User: The target is a Eubacteriales protein from the family "Proteins of 100 residues with WXG".

Target sequence: MADIVYRFEEMKTAAAQIEDIAARYKAASETFQKDFADAASGWEGASKDKLSAFVQGPVNEYMGTTVPGIVTALAELIKANAEQMEKADQQIADNIPSQL

Starting nanobody, numbered sequentially: EVQLLESGGGEVQPGGSLRLSCAASGFTFSSSSMSWYRQAPGKQREWVSVIYTSGETQYAESVKGRFTISRDNAKNTLYLQMSSLRAEDTAVYYCAKYRYSSSGSDRQYWGQGTLVTVKP

Structure prediction before any mutation:
Amino acid sequence: MADIVYRFEEMKTAAAQIEDIAARYKAASETFQKDFADAASGWEGASKDKLSAFVQGPVNEYMGTTVPGIVTALAELIKANAEQMEKADQQIADNIPSQL
Amino acid sequence: EVQLLESGGGEVQPGGSLRLSCAASGFTFSSSSMSWYRQAPGKQREWVSVIYTSGETQYAESVKGRFTISRDNAKNTLYLQMSSLRAEDTAVYYCAKYRYSSSGSDRQYWGQGTLVTVKP
């Protein structure tokens, strides 16, 4: 009982840590976008326009949405499994008499 | 359903302070990383800060040292303490929570926003 409870809490903690990894990817993408825009502010010309569109479009989508989305889905899966395991354990416990 | 409701915006003089709040519901707040974004008139939305489930924080360089993000997990509330405000901080401020999307599109839950105006 106590050992099972620790395993649920460990899973929930791991899910929170994985969620934070997704958030770190998102923050890094935002920082990169800002740093790129600052570095490019002195550029003029067609090559700058094309690179900016690629960085602000596809690169931003991949780094800022796709990657953190996959990591978040993993965190949600772990959290859902921990919650289902905790519910199942409680249902079993509810059927065990505390007195004879 | 995820709901985010920002408040605390208003008008303030340069160098002034404001504290923004975001009331959250519809998800497990304590296990979610939370962010602030802002959008100035005619500009793209920009990231301001994030607070992780661990309590660790990160800030955009433009606000570092002036803004403090915090959370109260017992109240399901996210905060942004803003100080040393400047005209360029004038924007609508949004709190945000990332959501999974199988389409690969940017999927953040957003509040309605709260307006901060720093009068020159």

Model: All structures and outcomes here are computed, with no experimental confirmation.

User: Up, down, or flat: predicted binding after Val50Met/Asp106His?

Model: Down, so the starting design remains the current lead. In the binder, CDR2's Val50 grazes target Ala23 and Ala27, while CDR3's Asp106 has no consistent partner. The variant cannot be placed reliably, so contacts don't reveal which swap hurts.

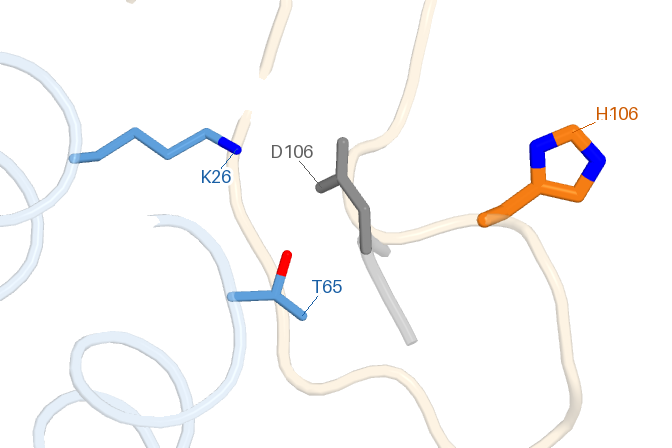
Asp106His overlaid on the earlier pose, with the old side chain gray, the new one orange, and target Lys26 and Thr65 blue. The close-ups each come from a single predicted structure, whose polar contacts are dashed; the text follows the consensus of the predictions, so the two can differ.

User: Tell me if Asp106Ser compromises binding.

Model: No, predicted binding is intact, and the current lead stays. Unlike the aspartate, serine brushes target Thr65 and Gly69. Elsewhere, binder Thr28 gains a hydrogen bond to target Lys79 and binder Ser33 loses one to target Asp20, perhaps an even trade.

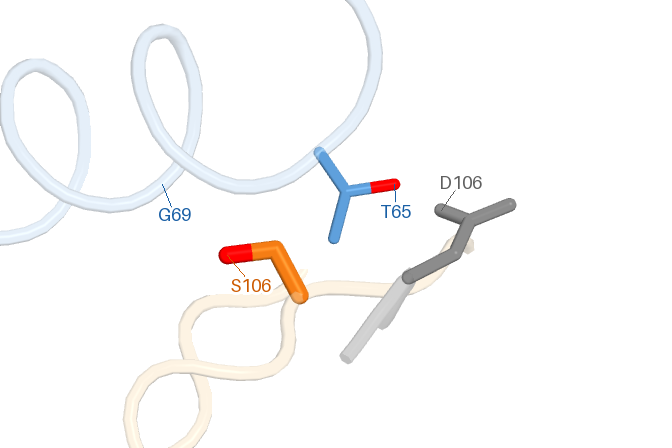
Asp106Ser near target Thr65 and Gly69, with the old binder overlaid on the new pose.

User: Is Ser33Ala/Tyr98Phe an upgrade?

Model: Yes, a predicted upgrade, and it becomes the current lead. In CDR1, Ala33 gives up serine's hydrogen bond to target Asp20 and rests lightly against Glu19, Asp20 and Ala23. In CDR3, Tyr98 lies against target Pro68, Gly69 and Thr72 and hydrogen-bonds to Gly69's backbone; Phe98 meets target Lys26, Pro68 and Thr72. Shedding hydroxyls may make this patch easier to bury, though neither swap can take sole credit.

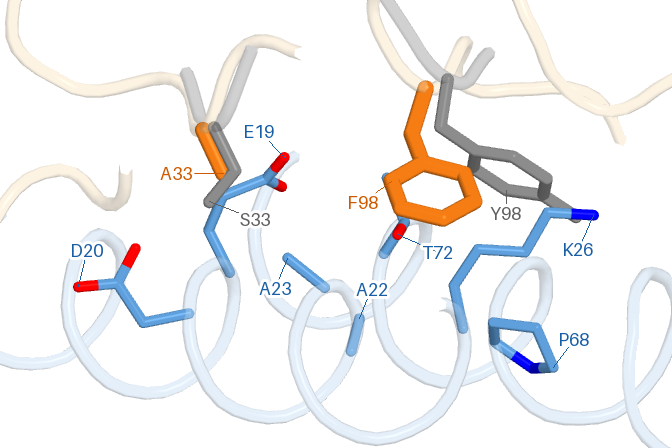
Tyr98Phe and Ser33Ala with target Glu19, Asp20, Ala23, Lys26, Pro68 and Thr72.

User: If we make Tyr52Asn/Lys97Asn/Arg107Met, do we lose affinity?

Model: Yes, predicted affinity falls sharply, and the swaps are dropped. In the current lead, Tyr52 of CDR2 covers target Asp20, Ala23 and Arg24. In CDR3, Lys97 forms a salt bridge with target Glu76 and Arg107 leans on target Thr65. Losing the ring or either charge could matter, but the variant has no dependable pose to inspect.

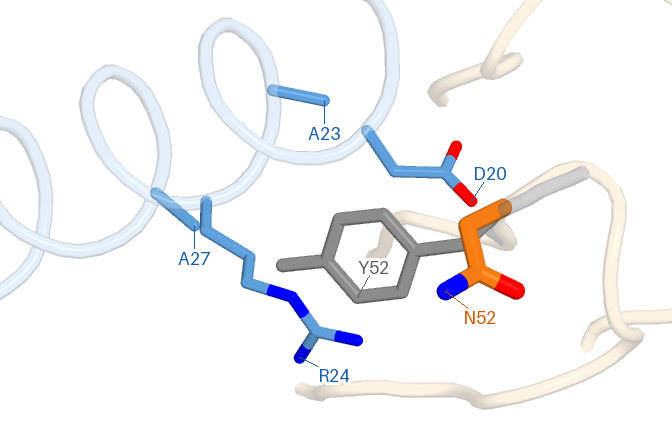
Tyr52Asn overlaid on the earlier pose, beside target Asp20, Ala23, Arg24 and Ala27.

User: Does Thr53Ser send binding up, down, or nowhere?

Model: Down, by prediction, so the current lead keeps threonine. This CDR2 residue hydrogen-bonds to target Asp20 through backbone and side chain, and nestles against target Ala16 and Asp20. Serine lacks a methyl that may help in this setting, but its placement is too uncertain to tell.

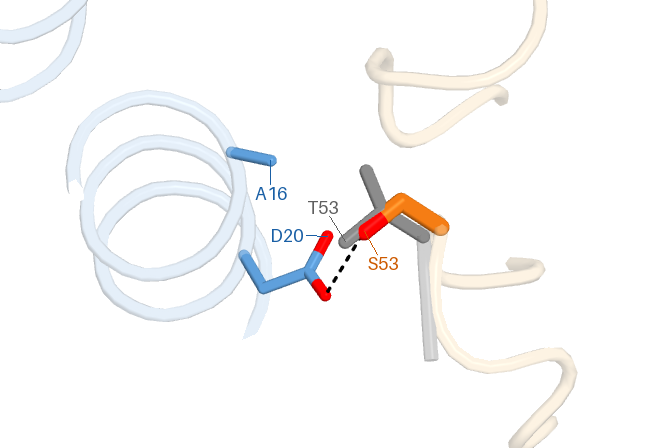
Thr53Ser with target Ala16 and Asp20.

User: Tell me if Gln58Asp compromises binding.

Model: It doesn't; it strengthens predicted binding and joins the current lead. Gln58 in CDR2 only skims target Ala27, and Asp58 has no lasting contact, so contacts don't explain the gain. Longer-range attraction to target Arg24 is one possibility.

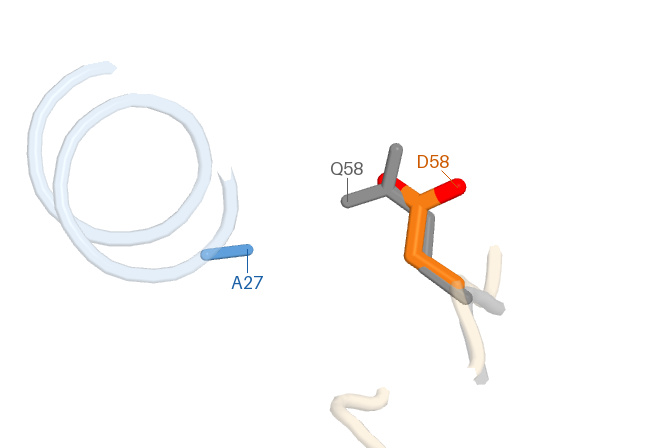
Gln58Asp with target Ala27.

User: Is Glu56Asp/Asp58Glu an upgrade?

Model: No, more of a predicted sidegrade, so the current lead stands. Either acid at binder position 56 forms a salt bridge with target Arg24, and the longer Glu58 now reaches it too. Binder Tyr100 gains contact with target Gly69, while binder Phe98 leaves target Lys26. An extra bridge to an already paired arginine may add little.

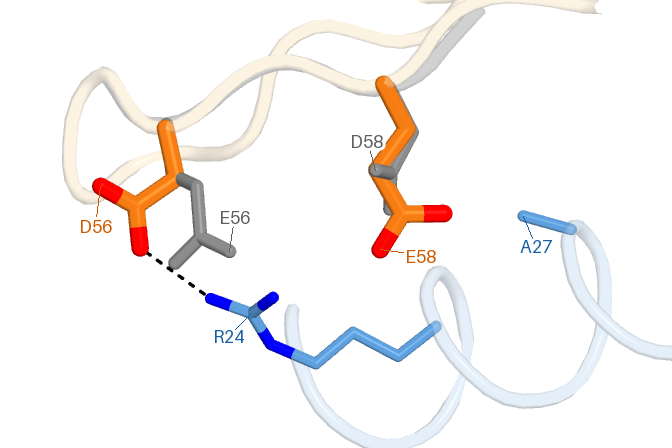
Glu56Asp and Asp58Glu with target Arg24 and Ala27.

User: If we make Ser31Asp/Thr53Ser/Arg99Ser, do we lose affinity?

Model: No, we gain predicted affinity, and all three enter the current lead. In CDR1, Asp31 turns serine's hydrogen bond with target Lys79 into a salt bridge and also meets target Ala16. In CDR3, Ser99 hydrogen-bonds to target Glu76, where arginine has no stable partner. Binder Ser53 keeps the hydrogen bonds to target Asp20 but loses threonine's packing. Elsewhere, a backbone hydrogen bond forms between binder Tyr100 and target Thr72, and another disappears between binder Ala33 and target Glu19. Since Thr53Ser alone hurts an earlier design, the other swaps plausibly supply the gain.

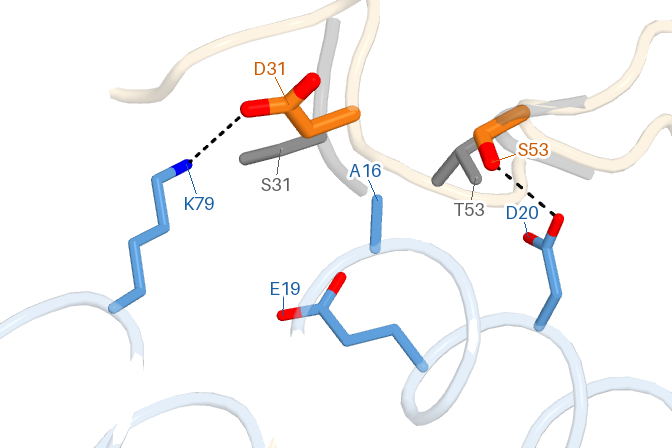
Thr53Ser and Ser31Asp with target Ala16, Glu19, Asp20 and Lys79.

User: Up, down, or flat: binding after Arg107Pro/Gln108Tyr?

Model: Far down in the prediction, so neither CDR3 swap is kept. Proline still contacts target Thr65, as arginine does. Tyrosine presses against and hydrogen-bonds to target Lys26, which glutamine hardly reaches. However, binder Phe98 loses target Thr65, and binder Tyr100 loses its backbone bond to target Thr72, suggesting a less well seated loop.

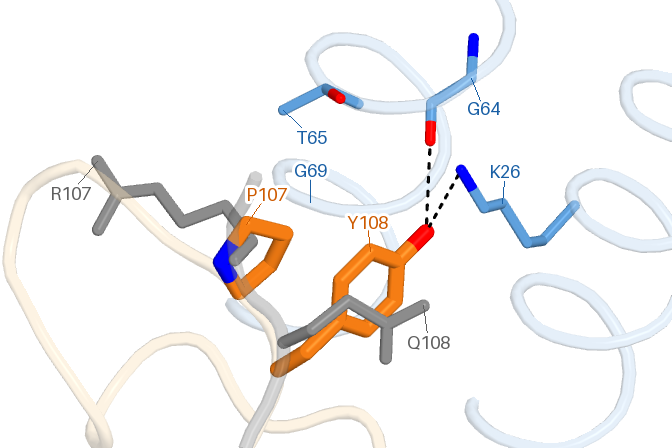
Gln108Tyr and Arg107Pro with target Lys26, Gly64, Thr65 and Gly69.

User: Tell me if Tyr52Ile/Ser101Arg compromises binding.

Model: Yes, modelled binding is badly compromised, and the current lead stays. Binder Tyr52 spreads over target Asp20, Ala23 and Arg24, and CDR3's Ser101 makes a backbone hydrogen bond to target Glu76. Branched isoleucine may replace a flat ring poorly, or arginine may crowd the loop; no trustworthy pose emerges to settle it.

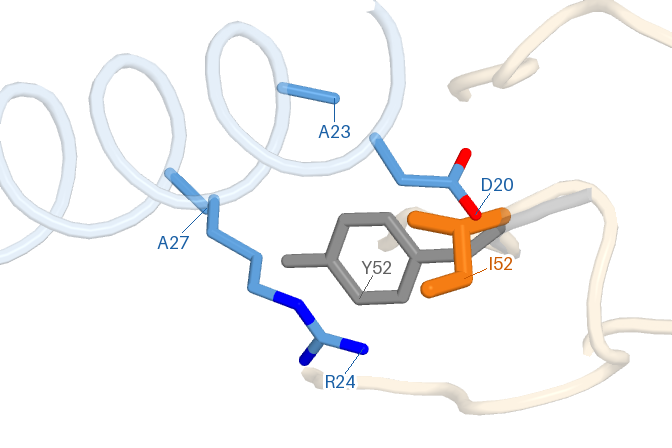
Tyr52Ile overlaid on the earlier pose, beside target Asp20, Ala23, Arg24 and Ala27.

User: Is Thr28Trp/Ala33Arg/Gln108Glu an upgrade?

Model: No, a large predicted downgrade, and it is discarded. In the current lead, Thr28 hydrogen-bonds to target Lys79, Ala33 grazes target Asp20 and Ala23, and Gln108 brushes target Lys26. Arginine may not fit alanine's place against the helix, but with three swaps and no reliable pose, that is conjecture.

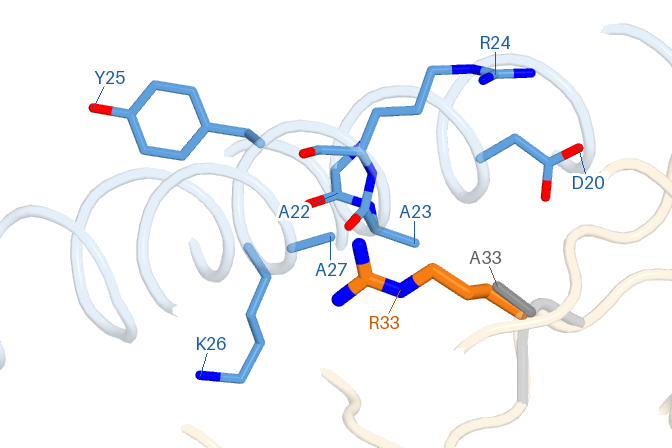
Ala33Arg overlaid on the earlier pose, with target residues including Asp20, Ala23 and Lys26.

User: If we make Gln108Tyr alone, do we lose affinity?

Model: Yes, computed affinity falls steeply, so glutamine stays. The ring makes fuller contact with target Lys26, but binder Thr28, Phe98 and Tyr100 lose their respective links to target Lys79, Thr65 and Thr72. This swap is damaging even without the neighboring proline, apparently buying local contact at the wider interface's expense.

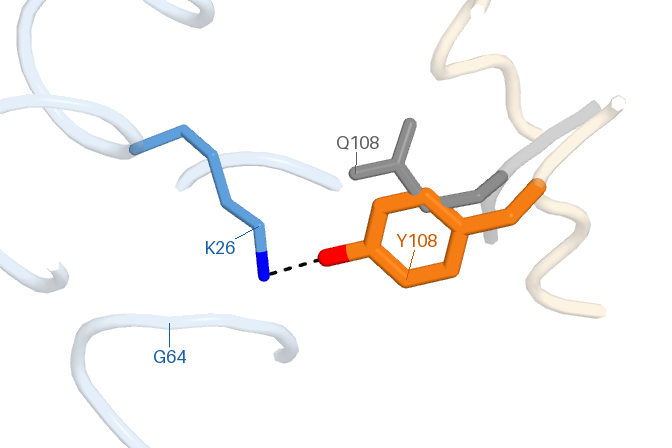
Gln108Tyr with target Lys26 and Gly64.

User: Up, down, or flat: binding after Phe98Leu?

Model: Flat, as modelled, and the current lead keeps phenylalanine. Its ring spans target Lys26, Thr65, Pro68, Gly69 and Thr72, whereas leucine settles against Ala22, Ala23 and Pro68. Binder Tyr100 loses its bond to target Thr72, and binder Arg107 leaves target Thr65. The new nonpolar contacts may compensate.

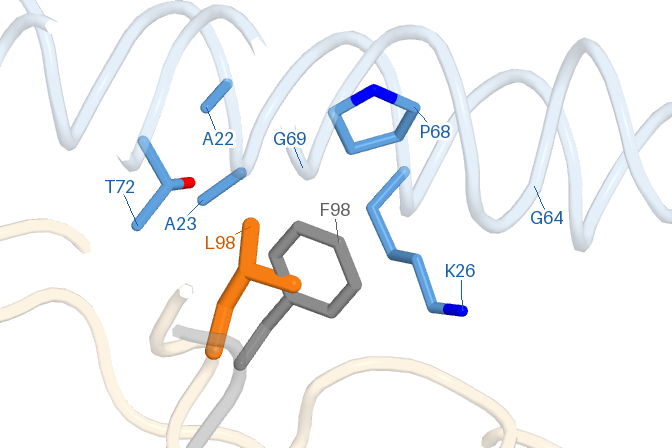
Phe98Leu with target Ala22, Ala23, Lys26, Pro68, Gly69 and Thr72.

User: Tell me if Asp31Tyr/Tyr52Phe/Ser53Thr compromises binding.

Model: No, expected binding is about the same, so the current lead holds. Binder Tyr31 trades the salt bridge with target Lys79 for a hydrogen bond to target Glu9 and contact with Lys12, while retaining Ala16. Binder Phe52 covers the same residues as tyrosine, suggesting the ring matters more than the hydroxyl. Binder Thr53 keeps the bonds to target Asp20 and adds packing there and at Ala16. Gains and losses could be cancelling.

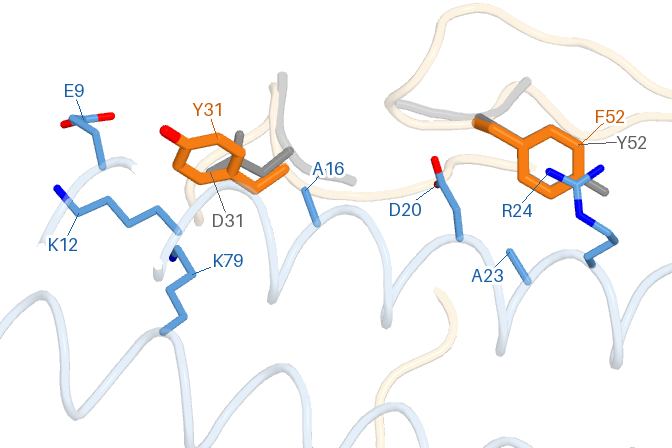
Asp31Tyr and Tyr52Phe with target Glu9, Lys12, Ala16, Asp20, Ala23, Arg24 and Lys79.

User: Is Asp31Arg/Ser99Asp an upgrade?

Model: No, a major predicted downgrade, and neither swap is kept. Binder Arg31 bridges to target Glu9 instead of Lys79 and lies along Lys12 and Ala16. Binder Asp99 replaces a hydrogen bond to target Glu76 with a nearby negative charge. Binder Thr28 also loses target Lys79, and binder Phe98 loses target Thr65 and Pro68. Charge mismatch at either swap is a plausible cause.

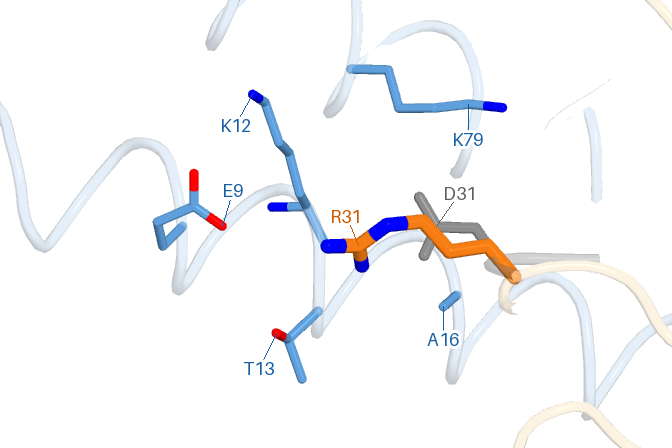
Asp31Arg with target Glu9, Lys12, Thr13, Ala16 and Lys79.

User: If we make Thr28Tyr/Asp31Trp/Phe98Gln, do we lose affinity?

Model: Yes, predicted affinity drops heavily, leaving the current lead in place. Binder Tyr28 rests on target Lys79 and Glu83 without threonine's hydrogen bond. Binder Trp31 covers target Lys12, Ala16 and Lys79, with a backbone hydrogen bond replacing the salt bridge. Binder Gln98 retains only target Thr72 from phenylalanine's broad patch.

CDR3's other contacts change too: Lys97 and Tyr100 gain contacts with target Glu76, and Arg107 with target Gly69, while Ser99 and Tyr100 lose hydrogen bonds to target Glu76 and Thr72, respectively. A polar residue may suit position 98 poorly, though its effect isn't isolated.

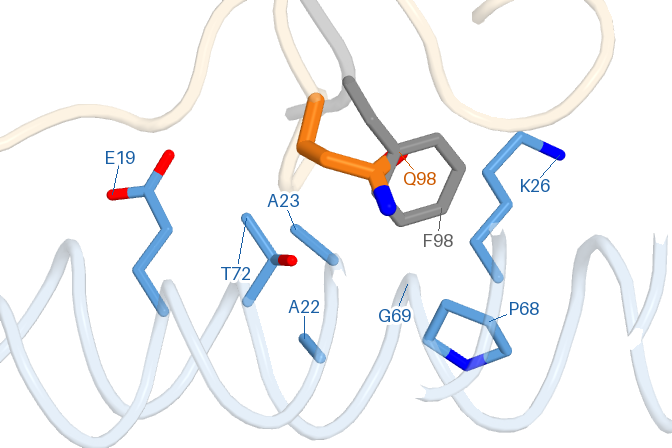
Phe98Gln with target residues including Lys26, Pro68, Gly69 and Thr72.

User: Up, down, or flat: binding after Ser32Asp/Ser99Ile/Tyr100Phe?

Model: Predicted binding is far down, and the variant is dropped. In the current lead, Ser32 skims target Glu19, Ser99 hydrogen-bonds to target Glu76, and Tyr100 sits on target Gly69 and Ala73 with backbone bonds to Thr72 and Glu76. The new aspartate might repel target Glu19, and isoleucine's side chain cannot hydrogen-bond, but an uncertain pose leaves the cause open.

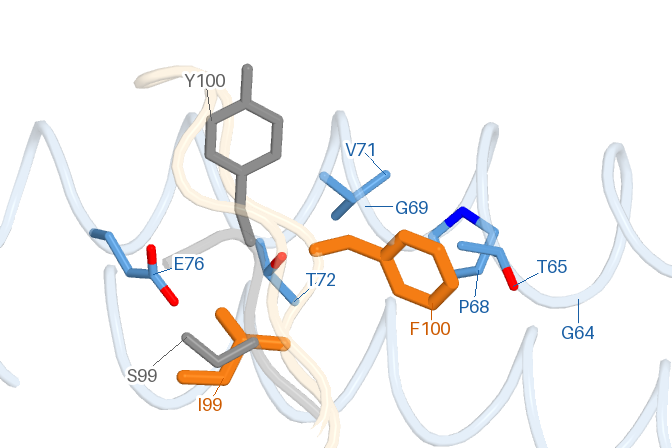
Tyr100Phe and Ser99Ile overlaid on the earlier pose, near target Pro68, Gly69, Thr72 and Glu76.

User: Tell me if Asp106Ser compromises binding in the current lead.

Model: Yes, predicted binding is severely compromised, so aspartate stays. Binder Asp106 grazes target Thr65, whereas serine brushes target Gln33, Ala37 and Gln56 in a shifted pose. Binder Thr28 and Asp31 lose their bonds to target Lys79, and framework Tyr37 loses its hydrogen bond to target Glu30. The same swap is neutral in the starting design, and its faint local contacts don't explain the difference.

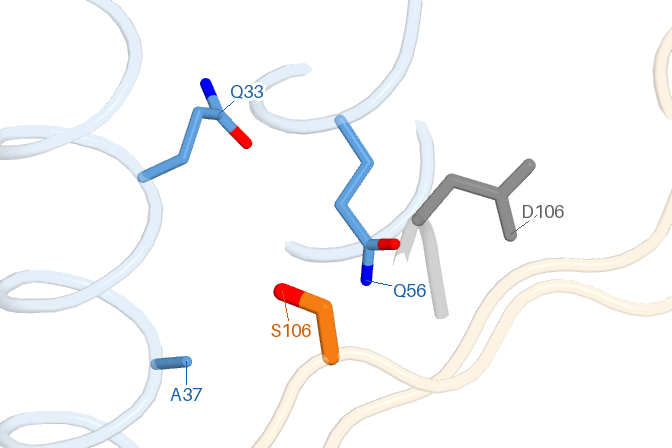
Asp106Ser near target Gln33, Ala37 and Gln56, with the old binder overlaid on the new pose.

User: Which design is best overall?

Model: The one carrying Ser31Asp/Ser33Ala/Thr53Ser/Gln58Asp/Tyr98Phe/Arg99Ser. Its predicted binding is far better than the start's, with moderate confidence in the interface.

Final sequence: EVQLLESGGGEVQPGGSLRLSCAASGFTFSDSAMSWYRQAPGKQREWVSVIYSSGETDYAESVKGRFTISRDNAKNTLYLQMSSLRAEDTAVYYCAKFSYSSSGSDRQYWGQGTLVTVKP

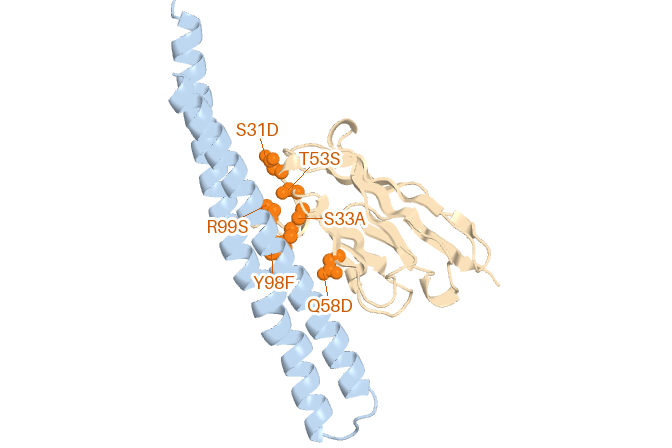
The final complex, with the target pale blue, the binder pale orange, and side chains that differ from the start as orange spheres.

User: What does this target want from a binder?

Model: The predictions favor nonpolar surfaces against its helices: an aromatic ring at binder position 52 over target Asp20, Ala23 and Arg24, phenylalanine or leucine at binder 98 near target Pro68, and binder Tyr100 on target Gly69 and Ala73. Framework Tyr37 and Trp47 engage target Glu30, though neither is varied.

Around these, they favor matched polar partners: binder Thr28 and Asp31 for target Lys79, small hydroxyl-bearing residues at binder 53 and 54 for target Asp20, an acid at binder 56 for target Arg24, and binder Ser99 with the adjoining backbone for target Glu76. The favored binder also has a small residue at 33 and aspartate at 58.

They disfavor tyrosine at binder 108 and, in the improved design, serine at 106. Combined swaps also suggest avoiding a non-aromatic residue at 52, bulk at 33, a polar residue at 98, and like charges facing target Glu76 or Lys79.